Scientist: The target is a STAS domain-containing protein from an Omnitrophica bacterium, possibly just one domain of it. The binder is a nanobody.

Target sequence: MSSENSKFDQESRVEDGIVIWEVNGALRQDNLGDLKKKLGKLLHEGHHYFIFDFEGLNALDSQGIGFFISALREIRSRNGRMVLIRVDAKFAALFELTLLNRVFEMFTDLETAKKSFGPVKDKEPV

Starting nanobody: QVQLVESGGGLVQPGGSLRLSCAASGSTGDLLLMGWYRQAPGEQRESVASMNVVGRTNYADSVKGRFTISRDNAKNTVALQMNSLKPEDTAVYYCHALYFSRDIFNLYWGQGTQVTVSS

Structure prediction before any mutation:
Amino acid sequence: MSSENSKFDQESRVEDGIVIWEVNGALRQDNLGDLKKKLGKLLHEGHHYFIFDFEGLNALDSQGIGFFISALREIRSRNGRMVLIRVDAKFAALFELTLLNRVFEMFTDLETAKKSFGPVKDKEPV
Amino acid sequence: QVQLVESGGGLVQPGGSLRLSCAASGSTGDLLLMGWYRQAPGEQRESVASMNVVGRTNYADSVKGRFTISRDNAKNTVALQMNSLKPEDTAVYYCHALYFSRDIFNLYWGQGTQVTVSS
Repeated sequence: MSSENSKFDQESRVEDGIVIWEVNGALRQDNLGDLKKKLGKLLHEGHHYFIFDFEGLNALDSQGIGFFISALREIRSRNGRMVLIRVDAKFAALFELTLLNRVFEMFTDLETAKKSFGPVKDKEPV
Repeated sequence: QVQLVESGGGLVQPGGSLRLSCAASGSTGDLLLMGWYRQAPGEQRESVASMNVVGRTNYADSVKGRFTISRDNAKNTVALQMNSLKPEDTAVYYCHALYFSRDIFNLYWGQGTQVTVSS
């Protein structure tokens, strides 16, 4: 196992009708299945507003970026909204070079991101 | 291969208006972003306006309130309405489009269209 193989983990909670989803470590292809399943479950449960928190993320490849693009499209198809927060400077620079900073909405902190949603309510659970 | 075709440039007096159009043709994956850059003689190319896959727009500070990017009724087409034109807006305007397919990002550019604002 290389010293670059940080364990990936993730955790979510709901605040004010918004899913706050923390992603930590190294996001690789073998982690994507669980993320896709969890997103599908949250959408099925009626959650449409998402904040992904990148503070603990230290590696992100093109397949991981592909997950976030898919998430953006799926959330939007349900009239939802997805934003990123606390994107490390190295990832922010990469996003600017590739124009992904115009594809993804990004904020520096949770409180600013929450205010950008305005008043929101989740749907009732099924 | 994606091809971008611009139209609508020309010569206009200060305070006038022009509407640029850009149509993307070909198929190479998901269209994420379309927009416009411009380049004046002796200057670097700068971003003007863009619209992403969910309809969110971005504008350069120098054009906010005067330029509006919109989607035409035709698929994969964007337009730039340029009002209150100034001599400083004189440049070649380039359409660009960002696609994503099979984990690859591809950025395409049009040939450019000249906009001249004569004082």

Where does it sit?

Colleague: On a mostly helical site, where the target's hydrophobic I65, I69, L72, L99, L100 and V103 are joined by polar residues including S62, Q63, R73, R76 and R102. Numbering is sequential along each chain, with no antibody scheme. The structures are computed, not measured, and so is every judgment that a mutation strengthens, weakens or preserves binding.

Scientist: What happens with D30→E and L33→I together, in the nanobody's CDR1?

Colleague: The pair is expected to hurt. In the parent, our best design so far, D30 rests against the target's R73, and L33 against its L99 and R102. The variant has no reliable pose, so neither mutation can be singled out.

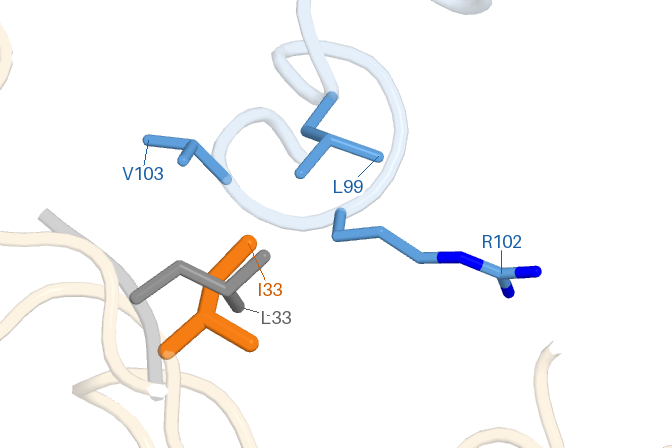
L33→I near target L99, R102 and V103, with the old side chain gray, the new one orange and target residues blue. In every panel, a dashed line is a polar contact in that particular model; the discussion ignores those that don't recur across predictions.

Scientist: And D30→Q alone?

Colleague: That is expected to hurt badly, and the model cannot place the nanobody with confidence. Glutamine is longer and neutral, so a short acid may be what suits the target's positive R73.

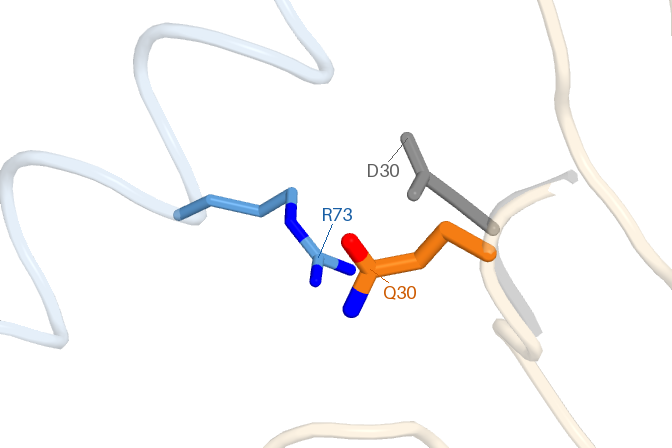
D30→Q overlaid on the parent's pose, near target R73.

Scientist: What about D103→G in CDR3?

Colleague: Predicted binding holds level, so the parent stays. Glycine gives up the aspartate's contact with target Q63 but makes a backbone hydrogen bond to S62, while the nanobody's V53 settles against target R73. The acid seems dispensable here.

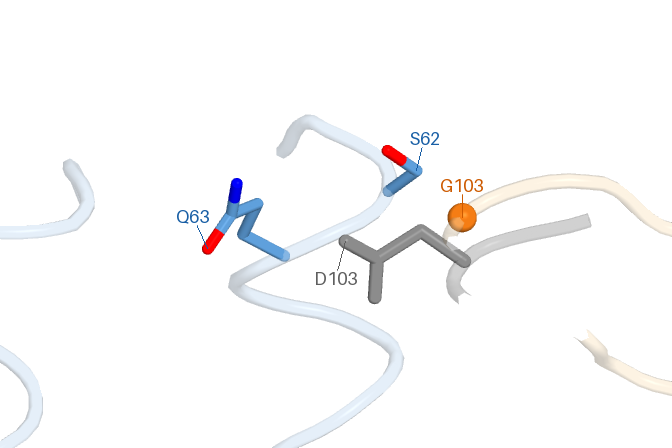
D103→G beside target S62 and Q63.

Scientist: Suppose we make S50→L in CDR2.

Colleague: It is expected to hurt a great deal. The serine only grazes target R102, and with leucine no dependable pose emerges. There may be too little room for a bulky side chain.

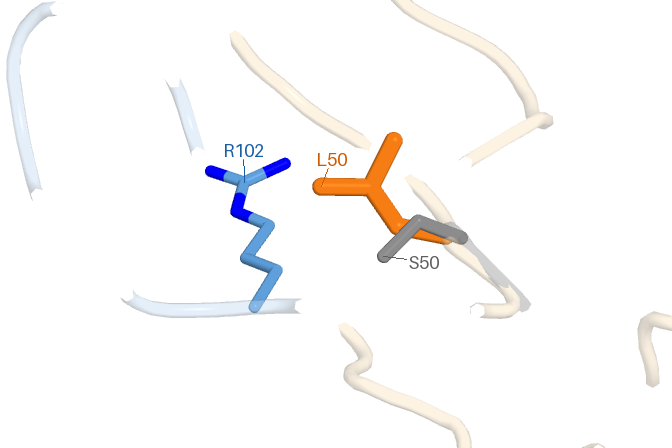
S50→L overlaid on the parent's pose, near target R102.

Scientist: How does D103→N fare?

Colleague: No real change is expected, and it isn't kept. Asparagine retains the contact with target Q63 and adds packing and a backbone hydrogen bond with S62. The nanobody's V53 again meets target R73. Extra contacts need not mean better predicted binding.

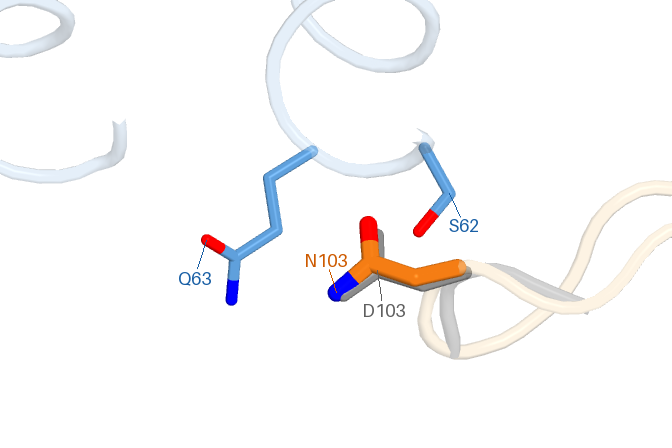
D103→N beside target S62 and Q63.

Scientist: And F100→I, also in CDR3?

Colleague: We would expect it to hurt. The parent's ring lies over target G66 and I69, and the variant's placement is uncertain. Glycine leaves an open patch on a helix, which a flat ring probably covers better than branched isoleucine.

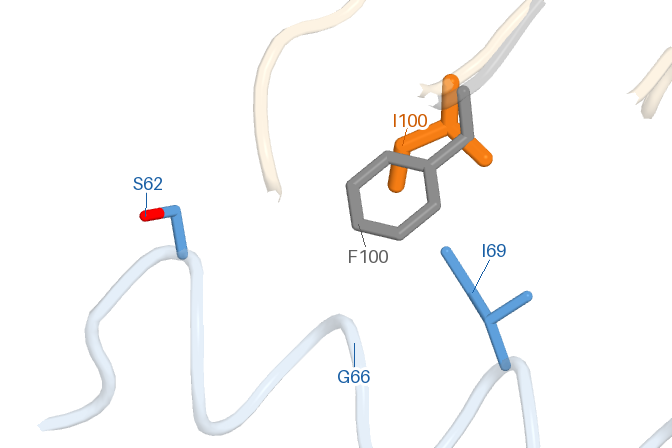
F100→I overlaid on the parent's pose, near target S62, G66 and I69.

Scientist: What if CDR2 takes both V54→Y and R56→E?

Colleague: Together they are expected to hurt. V54 sits against target L72 and R76, while R56 forms a salt bridge with target E105, despite the like-charged R81 nearby. Tyrosine might crowd its spot and glutamate might repel E105, but without a trustworthy pose both are guesses.

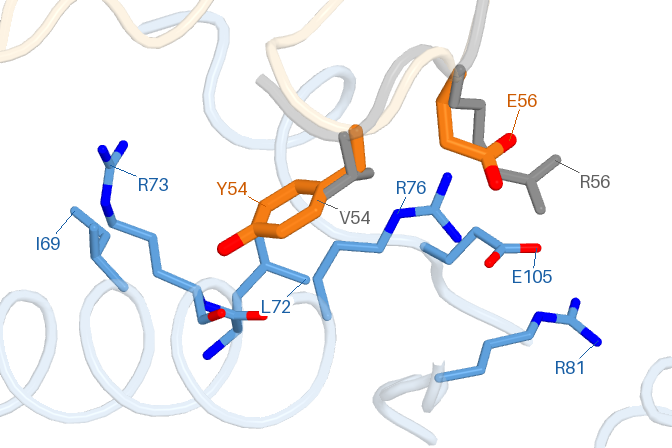
V54→Y and R56→E overlaid on the parent's pose, near target L72, R76, R81 and E105.

Scientist: Take D30→G with L98→E in CDR3.

Colleague: This variant is expected to hurt severely, and its pose is unresolved. Glycine removes the acid beside target R73. The nanobody's L98 brushes target T98, L99 and V103, largely nonpolar company for a new charge. Either mutation could be responsible.

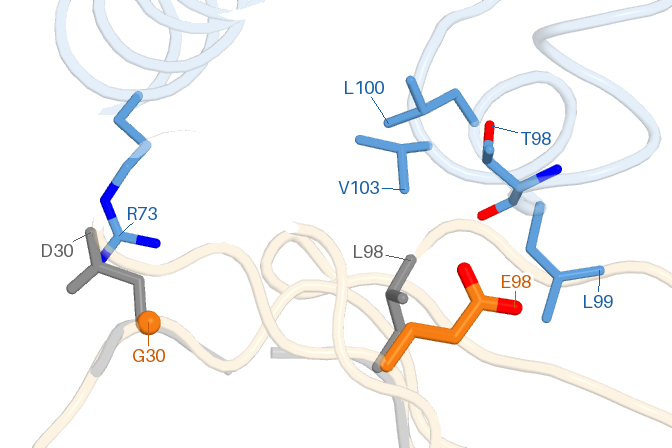
L98→E and D30→G overlaid on the parent's pose, near target R73, T98, L99 and V103.

Scientist: What does V53→F do in CDR2?

Colleague: It is expected to help, and this variant becomes the parent. Valine hardly reaches target L72 and R73, whereas phenylalanine packs against both and against I69. The ring likely fills spare space between the hydrophobic residues and the arginine's long side chain. In this design, the nanobody's D30 also forms a salt bridge with R73.

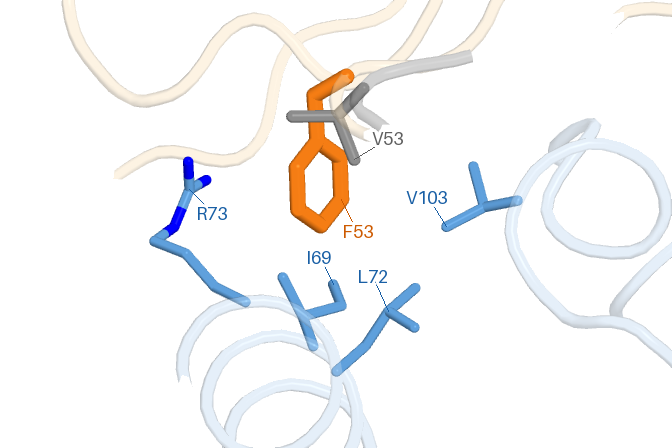
V53→F among target I69, L72, R73 and V103.

Scientist: From there, D30→H with F53→N?

Colleague: Expect that to hurt considerably. The variant gives up both the acid paired with target R73 and the ring against I69, L72 and R73. No convincing pose remains, and the two losses cannot be separated.

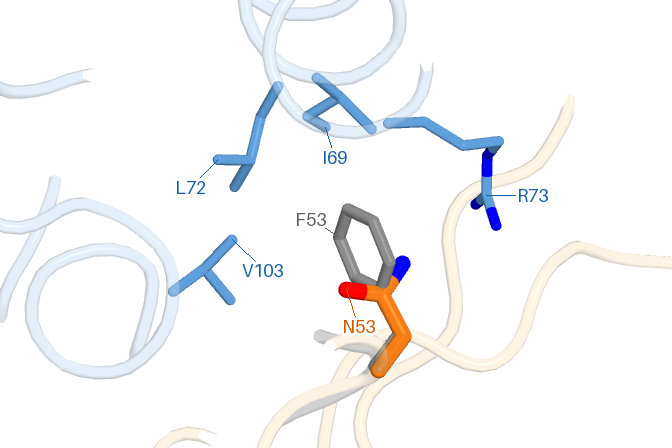
F53→N overlaid on the parent's pose, near target I69, L72 and R73.

Scientist: And F53→I by itself?

Colleague: Isoleucine is expected to hurt. It still meets target L72 and R73, and its backbone hydrogen-bonds to R76, but it misses I69. Being hydrophobic is apparently insufficient without the ring's size or shape.

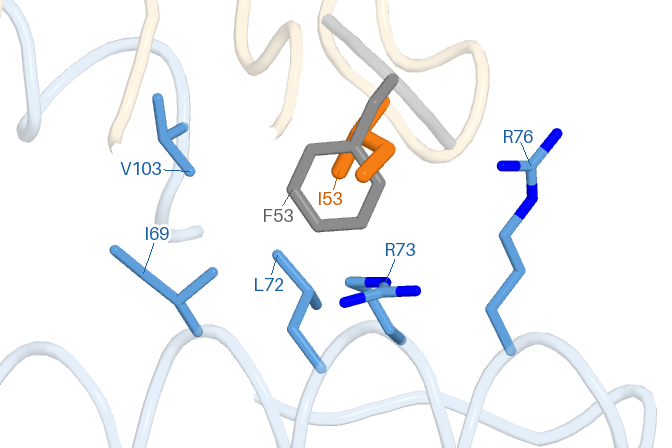
F53→I among target I69, L72, R73 and R76.

Scientist: How about N52→G with F53→L?

Colleague: The combination is expected to hurt. Leucine keeps target L72 and R73 but loses I69. Glycine forfeits the hydrogen bonds from N52 to the backbone of target R102 and V103, and the nanobody's L33 shifts from target L99 to V103. Losing the ring could be enough, though this variant doesn't isolate it.

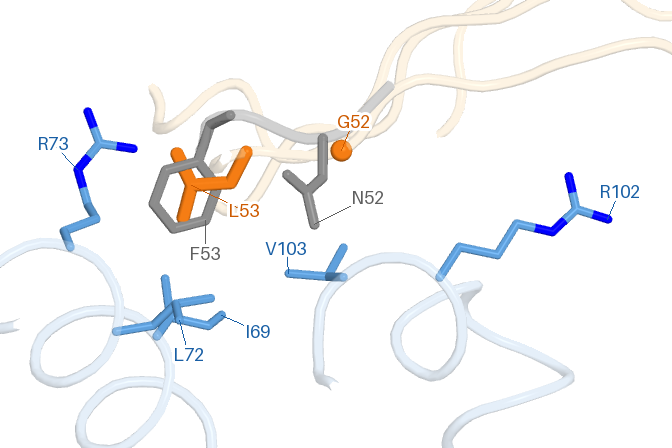
F53→L and N52→G near target I69, L72, R73, R102 and V103.

Scientist: What comes of F105→L in CDR3?

Colleague: It is expected to help greatly, so we carry it forward. Phenylalanine contacts target I65, I69 and L100, while leucine contacts T98 and L100. The nanobody's L32 also picks up target V103. A smaller side chain may let the loops seat better, though the contacts alone don't explain so large a gain.

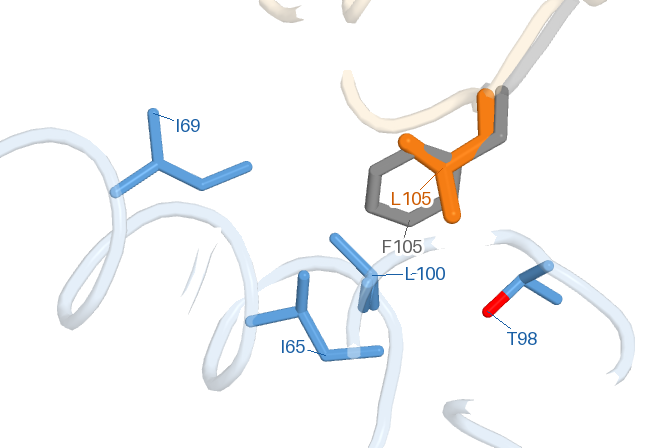
F105→L among target I65, I69, T98 and L100.

Scientist: On that parent, D30→Y?

Colleague: This one is expected to hurt. Tyrosine leans on target R73 but cannot make the salt bridge, and the nanobody's V54 loses a backbone hydrogen bond to target R76. As with glutamine, the missing charge is a plausible cause.

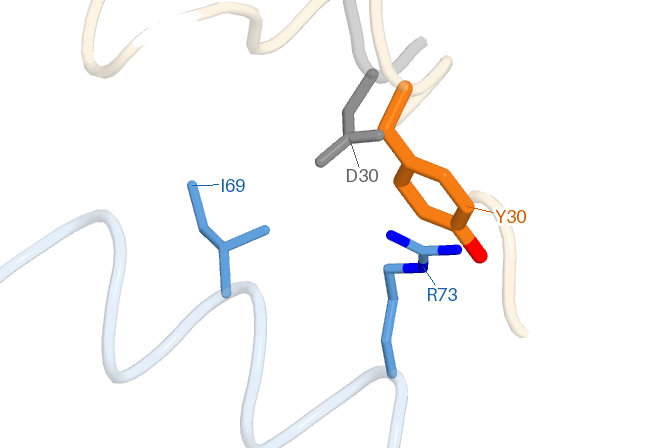
D30→Y near target I69 and R73.

Scientist: And D103→G in this background?

Colleague: It is expected to make little difference, so aspartate stays. The backbone hydrogen bond to target S62 and the packing on Q63 give way to a faint touch on S62. Those contacts seem to contribute little.

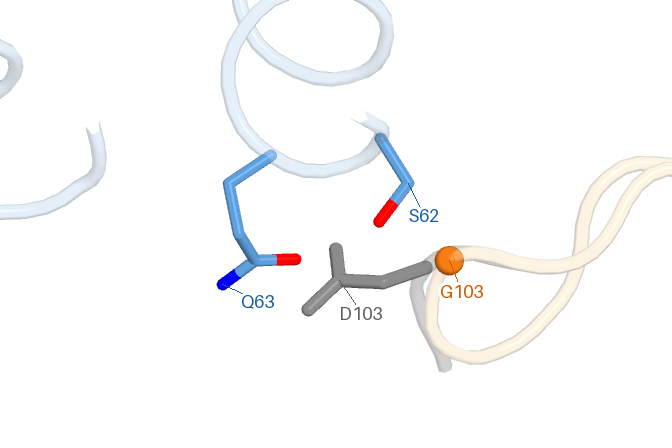
D103→G near target S62 and Q63.

Scientist: What about N52→A together with V54→T?

Colleague: They are expected to help, and both enter the parent. Alanine loses the hydrogen bonds to the backbone of target R102 and V103. Threonine keeps valine's packing on target L72 and R76 and its backbone hydrogen bond to R76.

Elsewhere, the nanobody's L31 gains a backbone hydrogen bond to target R73, and its L32 lets go of V103. Its R56 trades the salt bridge with target E105 for hydrogen bonds to the backbone of N101 and R102. That rearrangement may supply the gain, but neither mutation can take the credit alone.

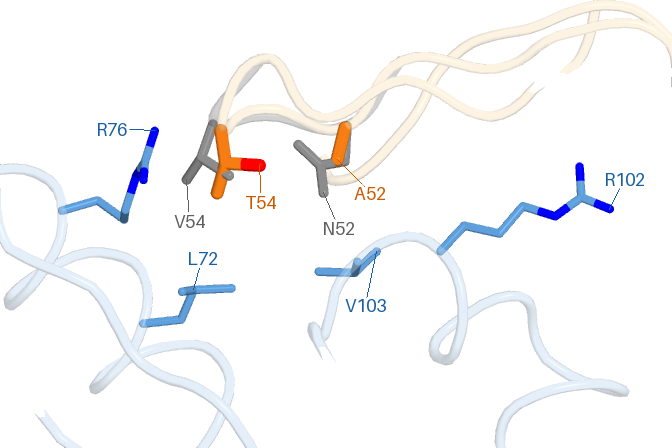
V54→T and N52→A near target L72, R76, R102 and V103.

Scientist: How does L31→Y in CDR1 do with F53→E?

Colleague: That pairing is expected to hurt sharply. Tyrosine has no stable contact, losing L31's backbone hydrogen bond to target R73. Glutamate forms a salt bridge with R73 but abandons L72, while the nanobody's D30 swaps its own bridge to R73 for a backbone hydrogen bond. Its D103 also loses target S62 and Q63. The new acid may simply displace an existing charge pair at the expense of packing, though tyrosine's share is unknown.

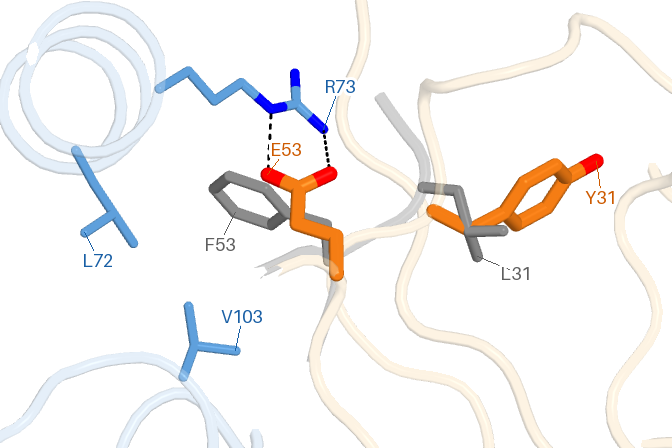
F53→E and L31→Y near target L72, R73 and V103.

Scientist: And F53→V, restoring the starting residue?

Colleague: The reversion is expected to hurt. Valine makes a backbone hydrogen bond to target R76 but loses the ring's packing on L72 and R73, and the nanobody's L31 loses its bond to R73. The ring no longer packs on target I69 in this parent, so its value probably extends beyond that contact.

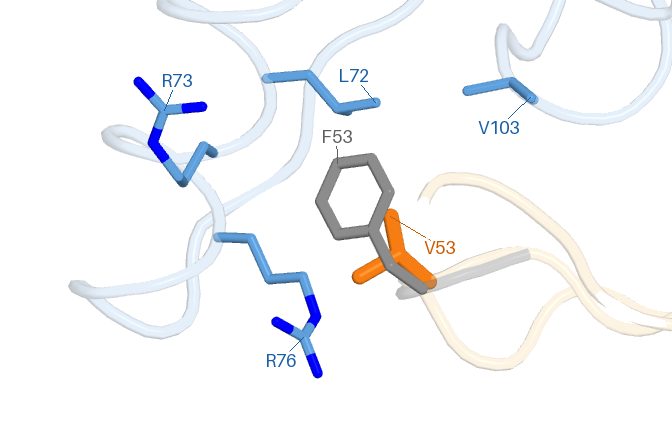
F53→V among target L72, R73, R76 and V103.

Scientist: Which design comes out best overall?

Colleague: The one carrying N52→A, V53→F, V54→T and F105→L. It is predicted to bind far better than the start, with a confidently modelled interface.

Final nanobody: QVQLVESGGGLVQPGGSLRLSCAASGSTGDLLLMGWYRQAPGEQRESVASMAFTGRTNYADSVKGRFTISRDNAKNTVALQMNSLKPEDTAVYYCHALYFSRDILNLYWGQGTQVTVSS

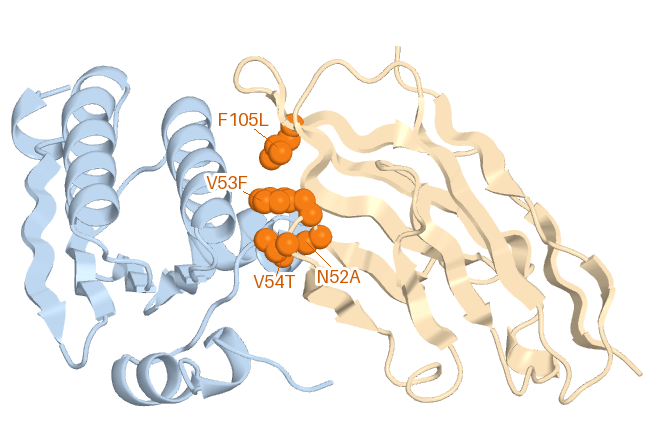
The final complex, with the target pale blue, the nanobody pale orange and side chains that differ from the start as orange spheres.

Scientist: So what does this target want from a binder?

Colleague: The predictions favor hydrophobic side chains of the right shape: a ring at nanobody position 53 against target L72 and R73, another at 100 over target G66 and I69, and the smaller leucine at 105 against target T98 and L100. The nanobody's L32 covers target I69, and its L33, L98 and L107 surround target L99.

For polar contacts, they favor aspartate at nanobody position 30, paired with target R73. Alanine at 52 and threonine at 54 are favored as a pair, with the nanobody's R56 bonding to the target backbone at N101, R102 and F104. Nanobody position 103 tolerates glycine or asparagine.

They argue against replacing the nanobody's D30, giving up either ring, or putting leucine at 50. Acids at nanobody positions 53, 56 and 98 also look unpromising, though each appears only alongside another mutation.